The starting design is a 74-residue, three-helix minibinder that rests its second and third helices against archaeal V-type ATP synthase subunit F. All structures here are computed, and every effect on binding is a prediction drawn from them rather than a measurement.

Target sequence: MEAKFGKIAVIGEREIALGFKLSGIKDVFISEGKEASSTLLRLMASKEYDLVIASYSIKLSLSPNALRATETAMKPLVIFIPSEKELSEQSESVEALAKRVLGVDIYKN

Starting design: SKPKEELEKNAKRILDGAEKKGLSKESLKTAKSIISGLASGAASGLTPDNAELVIRFFIRVARKVIEKLMKKDQ

Here is the predicted structure of the unmutated complex.
């Protein structure tokens, strides 16, 4: 039968957060700036989640100590996801940019 | 549906690869729980218009989860 699914939270600006909410994740927090950083740390401290997905903008706003905490945390695991635009333009590589410019952005494995 | 089947196929592929790379039994259990949750949520949100985007984000997130757990096992 169904295994207990890991609890997942998403924090980020509206575009990313709504994209994940449309993907069926229930615990989505639309937040930015210092409030988003505070929310991330609160979710980590709650130990309620197995995974927290946070936008890159939040990563950039974290203090060095907070960033280190996100990098070493074991529950929740914290991952930072670039925006759709960053993913297609800057966040991956020149290769990712070339795919977008040349129109060879194929869905693969 | 086909996008839902593709999502499930990718979930299995990612988890099988993690097992082959030697992820610990405990980390694999955690990975299965998280990735199954991601896949279930993504499947419920799929539409023909968003399928490519949803599947791409699922794969990227799932791979990052495996990467984190692999580092934890070291």
């Amino acid at each position: 039968m169904e295994a207990k699914f890991g609890k997942i939270a998403v924090i980020g600006e509206r575009e990313i957060a709504l994209g994940f909410k449309l993907s069926g994740i229930k615990d989505v927090f639309i937040s930015e700036g210092k409030e988003a950083s505070s929310t991330l740390l609160r979710l980590m401290a709650s130990k309620e989640y197995d995974l927290v997905i946070a936008s890159y903008s939040i990563k950039l706003s974290l203090s060095p100590n907070a960033l280190r905490a996100t990098e070493t945390a074991m529950k929740p695991l914290v991952i930072f996801i670039p925006s759709e635009k960053e993913l297609s333009e800057q966040s991956e590589s020149v290769e990712a940019l070339a795919k977008r410019v040349l129109g060879v952005d194929i869905y693969k494995n | 549906s086909k996008p839902k089947e593709e999502l499930e196929k990718n979930a299995k592929r990612i988890l099988d690869g993690a097992e082959k790379k030697g992820l610990s039994k405990e980390s694999l259990k955690t990975a299965k729980s998280i990735i199954s949750g991601l896949a279930s949520g993504a499947a419920s949100g799929l539409t023909p218009d968003n399928a490519e985007l949803v599947i791409r984000f699922f794969i990227r997130v799932a791979r990052k989860v495996i990467e984190k757990l692999m580092k934890k096992d070291q």

Binder helix 2 lies against target Phe5, Ile8 and Leu51, while helix 3 covers hydrophobic strand residues, including target Ile53, Leu77, Ile79 and Ile81. Each mutant is made from, and compared with, the best design so far, called the parent sequence.

The swap Arg60→Tyr replaces a helix 3 arginine that leans on target Leu87. The predicted verdict is greatly improved binding, and the mutant becomes the parent sequence. Tyr60 keeps that contact and adds target Ile81 and Pro82, while binder Arg56 gains a hydrogen bond to the backbone of target Glu92. An aromatic ring probably suits this nonpolar patch better than a flexible, charged chain.

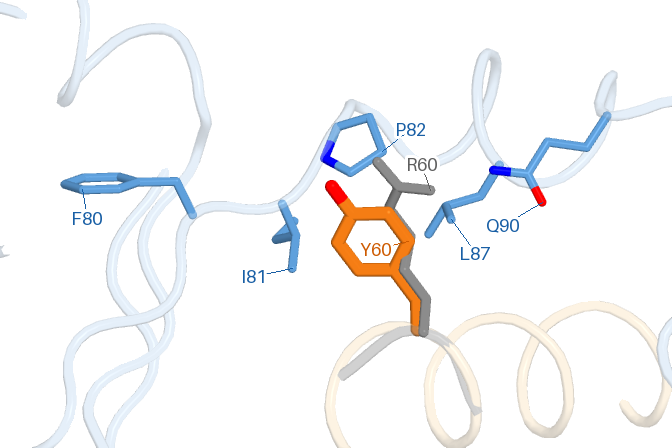
Arg60→Tyr near target Ile81, Pro82 and Leu87, with the old binder laid onto the new pose, the old side chain gray, the new one orange and target residues blue. The close-ups each come from a single predicted structure, whose polar contacts are dashed; the text counts only contacts that most of the models share.

Val61→Tyr/Lys64→Tyr alters two helix 3 residues that touch target Ile53 and Ile79, respectively. This mutant is modeled as strongly affinity-lowering and is set aside. Neither tyrosine can be placed with confidence, so contacts offer no explanation, although two bulky rings may crowd the target strands.

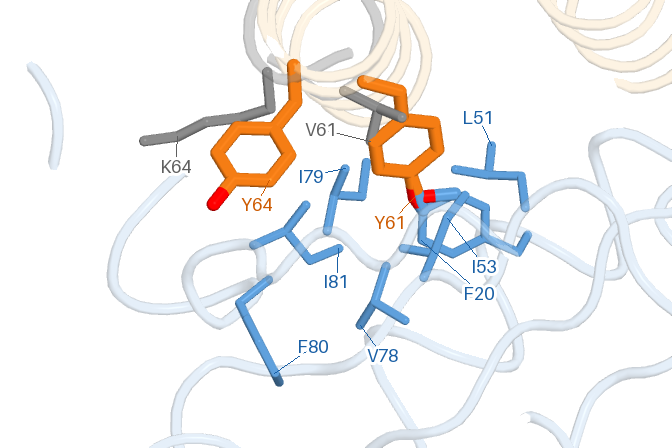
Val61→Tyr/Lys64→Tyr with target Phe20, Ile53, Ile79 and Ile81.

In helix 2, Ala42→Ile enlarges a residue whose backbone hydrogen-bonds to that of target Ser23. Compared with the parent sequence, the mutant shows essentially no change in predicted affinity and is not kept. Ile42 meets target Ser23 and Ile25, and the backbone bond now comes from binder Gly45, suggesting a rearrangement with little net benefit.

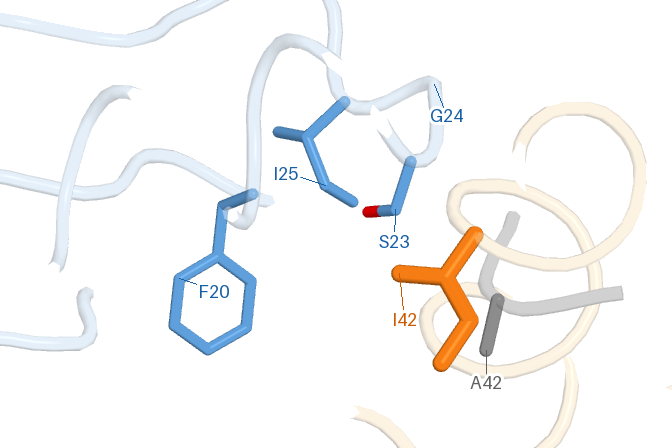
Ala42→Ile beside target Ser23, Gly24 and Ile25.

Ile34→Lys/Gly41→Tyr changes helix 2, where Ile34 sits against target Asp50, Leu51 and Leu77 and Gly41 grazes target Ser23 and Gly24. Computed affinity falls sharply, and the parent sequence stands. Lys34 bonds to the backbone of target Asp50 but leaves Leu51, and Tyr41 reaches target Ile8 and Ile25. Binder Ser33 loses its hydrogen bonds to target Lys4 and Gly6, so either swap may be unseating the helix.

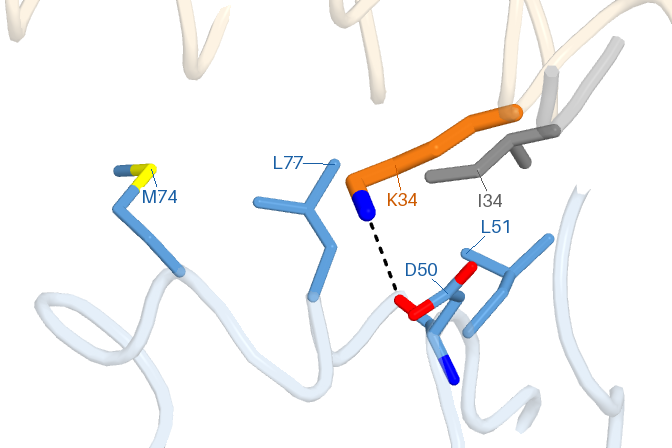
Ile34→Lys among target Asp50, Leu51 and Leu77.

Arg13→Trp/Phe57→Tyr replaces a helix 1 arginine bonded to the backbone of target Ile106 and a helix 3 phenylalanine touching target Phe20 and Leu87. The computed verdict is roughly unchanged binding, and neither swap is retained. Trp13 contacts target Ile106 without the hydrogen bond, while Tyr57 adds target Ile81 and bonds to the backbone of target Pro82 and Glu84. Gains and losses may cancel.

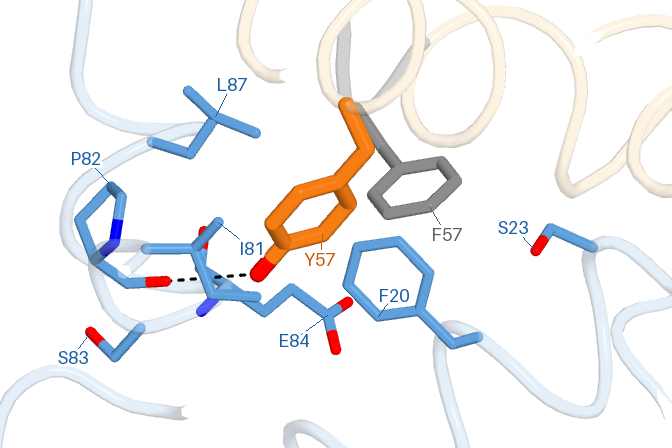
Phe57→Tyr with target Phe20, Ile81, Pro82, Glu84 and Leu87.

Ile34→Val/Ser36→Val shortens the side chain facing target Asp50, Leu51 and Leu77 and replaces a serine resting on target Phe5. The pair is predicted to be affinity-preserving and is not carried forward. Val34 retains target Asp50 and Leu51, Val36 finds no lasting partner, and binder Ser40 and Ala42 lose contacts. This part of helix 2 appears to tolerate some loosening.

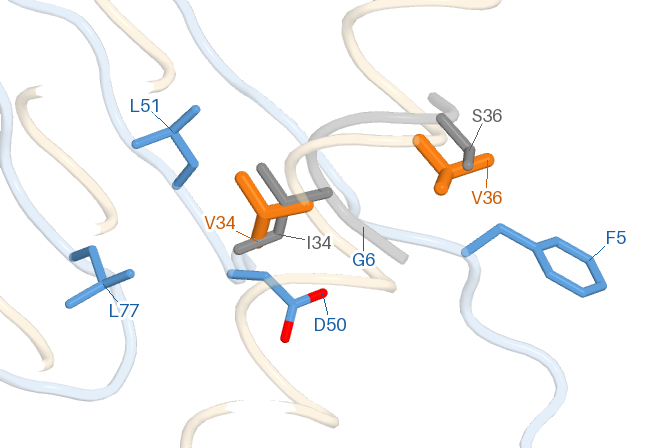
Ile34→Val/Ser36→Val near target Phe5, Asp50, Leu51 and Leu77.

Asn50→Phe/Val65→Met alters a loop residue that brushes target Leu22 and a helix 3 residue touching target Leu77. Against the parent sequence, the mutant shows a large loss of predicted affinity and is dropped. Phe50 meets target Gly19, and Met65 stays on target Leu77, which binder Ile34 no longer reaches. Crowding by the longer methionine is plausible, but the loop swap could also be responsible.

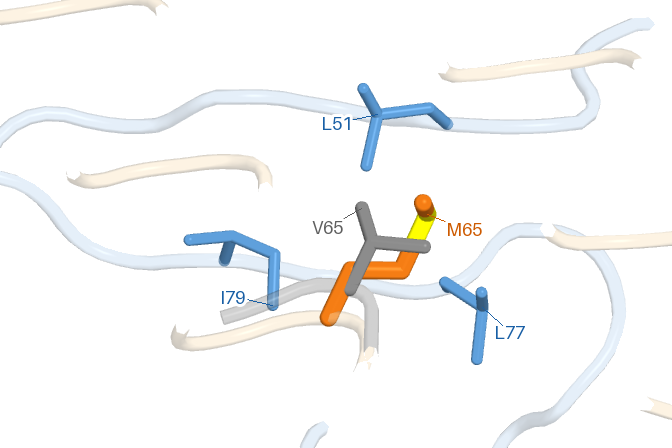
Val65→Met beside target Leu51, Leu77 and Ile79.

Phe57→Arg/Arg63→Leu changes helix 3, where Phe57 touches target Phe20 and Leu87 and Arg63 touches target Val101. Modeled affinity rises, making this mutant the parent sequence. Arg57 lies against target Ile81, Leu63 nestles among target Leu97, Ala98 and Leu102, and helix 1 picks up target Tyr107 and Lys108, although some contacts elsewhere lapse. Leucine seems well matched to the nonpolar face of the target helix, but neither swap is tested alone.

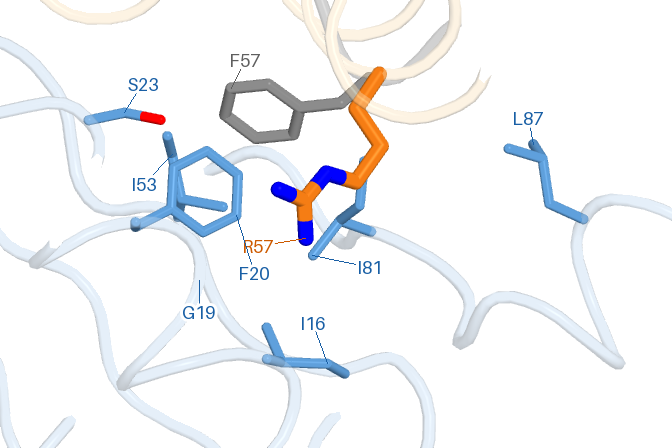
Phe57→Arg with target Gly19, Phe20, Ile81 and Leu87.

Arg13→Glu/Lys64→Glu reverses two charges. Arg13 bonds to the backbone of target Asp105 and touches target Tyr107, while Lys64 rests on target Ile79, close to the positive charge of target Arg100. The verdict is little change in expected binding, and the parent sequence stays. Glu13 only skims target Ile106, and Glu64 contacts target Ile79 and Leu97. Relief of charge repulsion may offset the contacts that helix 1 gives up.

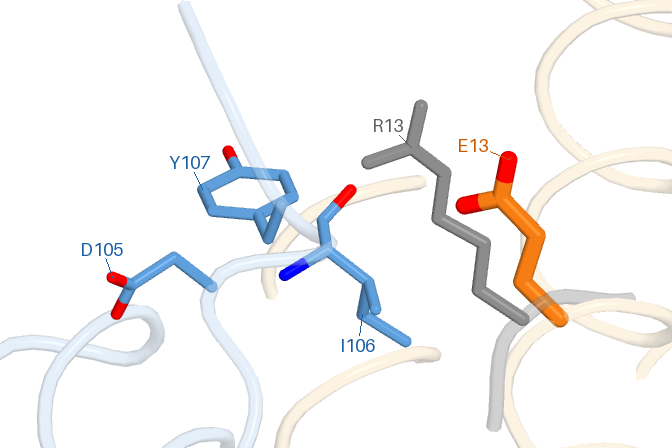
Arg13→Glu near target Asp105, Ile106 and Tyr107.

Ile14→Trp/Lys68→Leu replaces a helix 1 residue touching target Leu102 and a helix 3 lysine that crosses target Leu77 and Ile79 and bonds to the backbone of target Thr70 and Val78. The mutant is computed to be affinity-lowering and is discarded. Trp14 adds target Ile106, Leu68 keeps only target Leu77, and helix 1 releases target Tyr107 and Lys108. Leucine's side chain cannot donate hydrogen bonds, a likely cost, though the tryptophan may contribute.

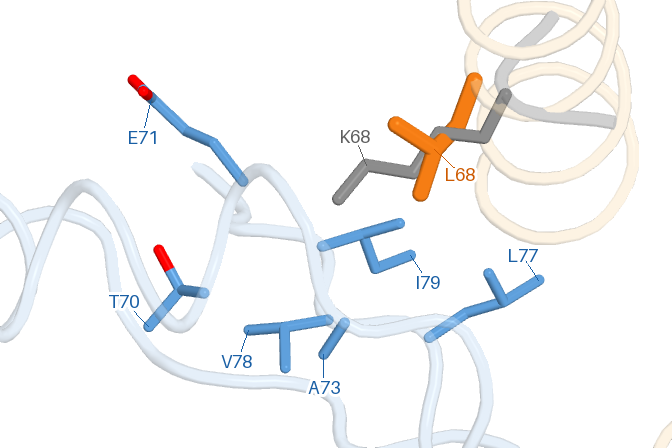
Lys68→Leu with target Thr70, Leu77, Val78 and Ile79.

Lys9→Arg/Asn10→Pro changes helix 1 neighbors that both touch target Tyr107, with Asn10 also bonding to its backbone. Relative to the parent sequence, this binder loses predicted affinity and is not kept. Neither new residue holds a stable contact with the target. Proline lacks a backbone amide hydrogen and may distort the helix, although its effect is not isolated.

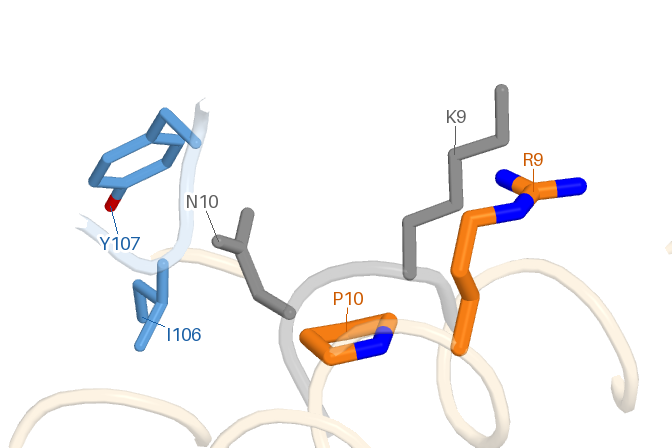
Lys9→Arg/Asn10→Pro with target Ile106 and Tyr107.

Arg13→Ile/Gly41→Asp replaces the arginine engaging target Asp105 and Tyr107 and the glycine at the edge of target Ser23 and Gly24. Predicted affinity rises, and the mutant becomes the parent sequence. Ile13 settles against target Val104 and Ile106, while Asp41 touches target Ile25 and forms a salt bridge with target Lys26. Binder Arg57 also pairs with target Glu84. Together, the charge pairs and nonpolar packing probably outweigh the loss of helix 1 contacts with target Tyr107 and Lys108.

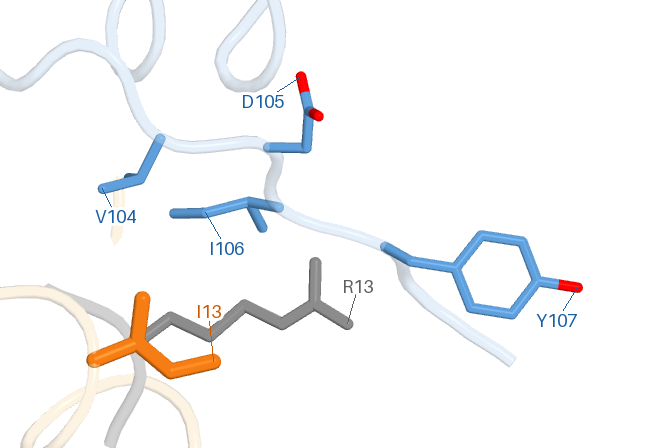
Arg13→Ile beside target Val104, Asp105, Ile106 and Tyr107.

Lys68→Met/Leu69→Lys alters the lysine bonded to the backbone of target Thr70 and Val78 and the leucine lying on target Leu77. The modeled verdict is greatly reduced binding, so the parent sequence stands. Met68 scarcely reaches target Val78 and Ile79, while Lys69 remains on target Leu77. Moving the charge along by one residue may cost twice, removing hydrogen bonds and setting an amine beside a hydrophobic side chain.

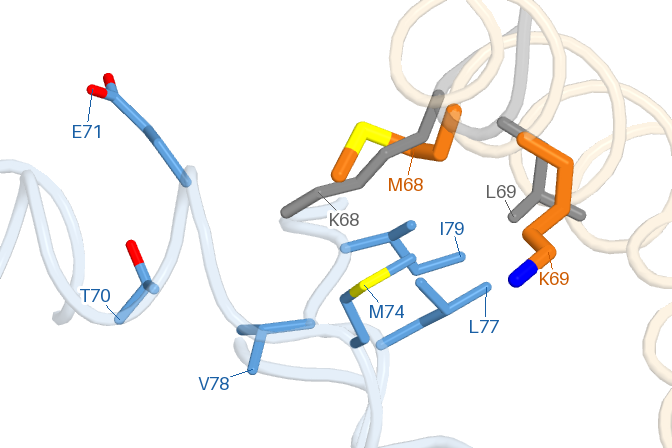
Lys68→Met/Leu69→Lys near target Thr70, Leu77, Val78 and Ile79.

Val61→Met lengthens a side chain now surrounded by target Phe20, Ile53 and Ile79. The swap is modeled as affinity-preserving and is not adopted. Met61 trades target Ile79 for Ile81, which binder Tyr60 gives up. The flexible chain seems to redistribute the packing without improving it.

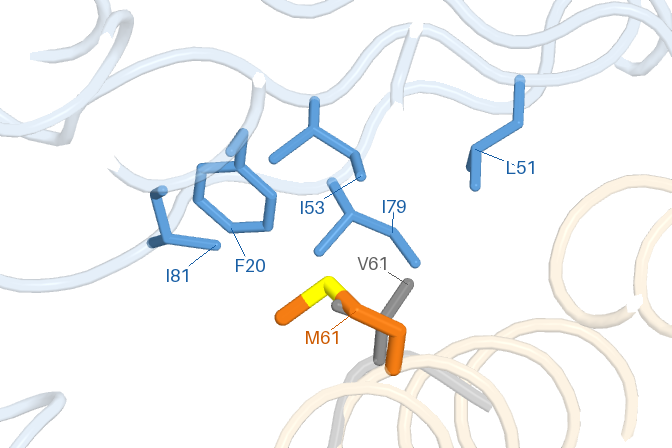
Val61→Met among target Phe20, Ile53, Ile79 and Ile81.

Glu67→Asp/Lys72→Arg conserves both charges near the end of helix 3. Glu67 pairs with target Arg100 and touches target Val101, while Lys72 bonds to the target backbone from Glu71 to Ala73 and lies on target Met74 and Leu77. The mutant shows about the same computed affinity as the parent sequence, which is retained. Asp67 keeps both partners and Arg72 keeps most of the backbone bonding, which probably explains the tolerance.

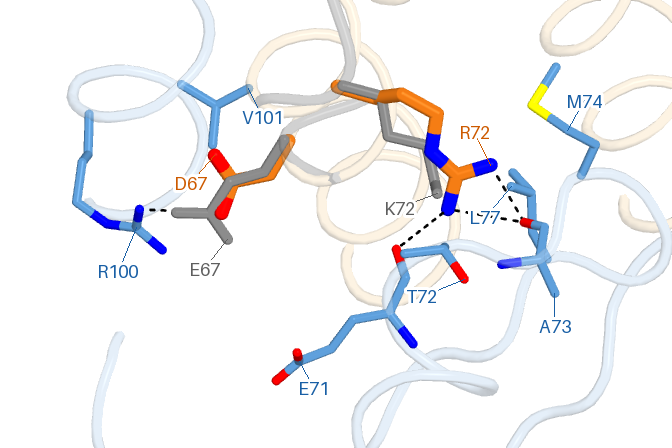
Glu67→Asp/Lys72→Arg with target Glu71, Ala73, Met74, Arg100 and Val101.

Val54→Ala/Val61→Ile trims a helix 3 valine touching target Ser23 and enlarges the one facing target Phe20, Ile53 and Ile79. Expected affinity falls relative to the parent sequence, and the pair is dropped. Ala54 nearly loses target Ser23, Ile61 shifts from target Ile79 to Ile81, and binder Asp41 loses its salt bridge. Since methionine is tolerated at position 61, the cause may be the smaller alanine or isoleucine's stiffer, branched shape.

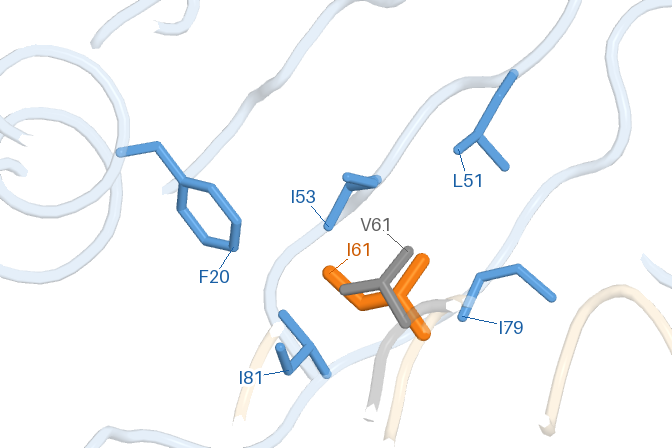
Val61→Ile among target Phe20, Ile53, Ile79 and Ile81.

The best design overall carries Arg13→Ile/Gly41→Asp/Phe57→Arg/Arg60→Tyr/Arg63→Leu. It is predicted to bind far better than the starting design, and its interface is modeled with confidence.

Final sequence: SKPKEELEKNAKIILDGAEKKGLSKESLKTAKSIISGLASDAASGLTPDNAELVIRRFIYVALKVIEKLMKKDQ

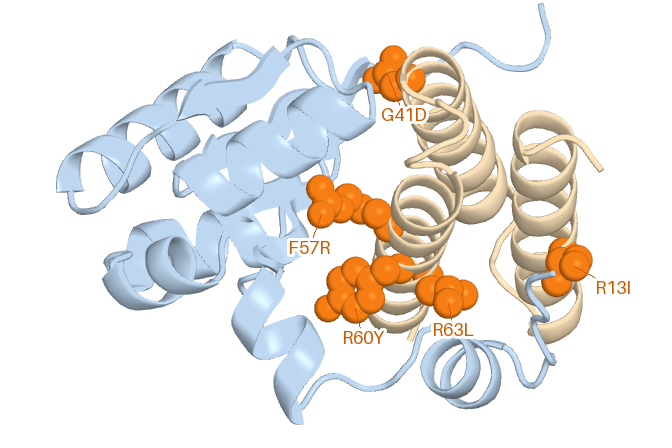
The whole final complex, with the target pale blue, the binder pale orange and side chains that differ from the start as orange spheres.

The predictions favor a binder whose helix 3 presents a hydrophobic center. The clearest preference is tyrosine at position 60, the only gain traced to a single swap, which ends up against target Ile81, Leu87, Val94 and Leu97. Around it, the favored residues are valine or methionine at 61, leucine at 63 and 69, and valine at 65. On the other helices, isoleucine at 13 fits target Val104 and Ile106, and isoleucine or valine at 34 covers target Leu51.

The models also favor polar anchors around that center: Asp41, Arg57 and an acidic residue at 67 opposite target Lys26, Glu84 and Arg100, respectively, with Ser33, Lys68 and a basic residue at 72 bonding to the target backbone. They argue against nonpolar replacements for Lys68, lysine at 34 or 69, proline at 10, tyrosines at both 61 and 64, and alanine at 54, and suggest caution with bulky hydrophobic residues at 14, 41, 50 and 65. Each of these warnings rests on paired swaps, so the contribution of any one position remains an inference.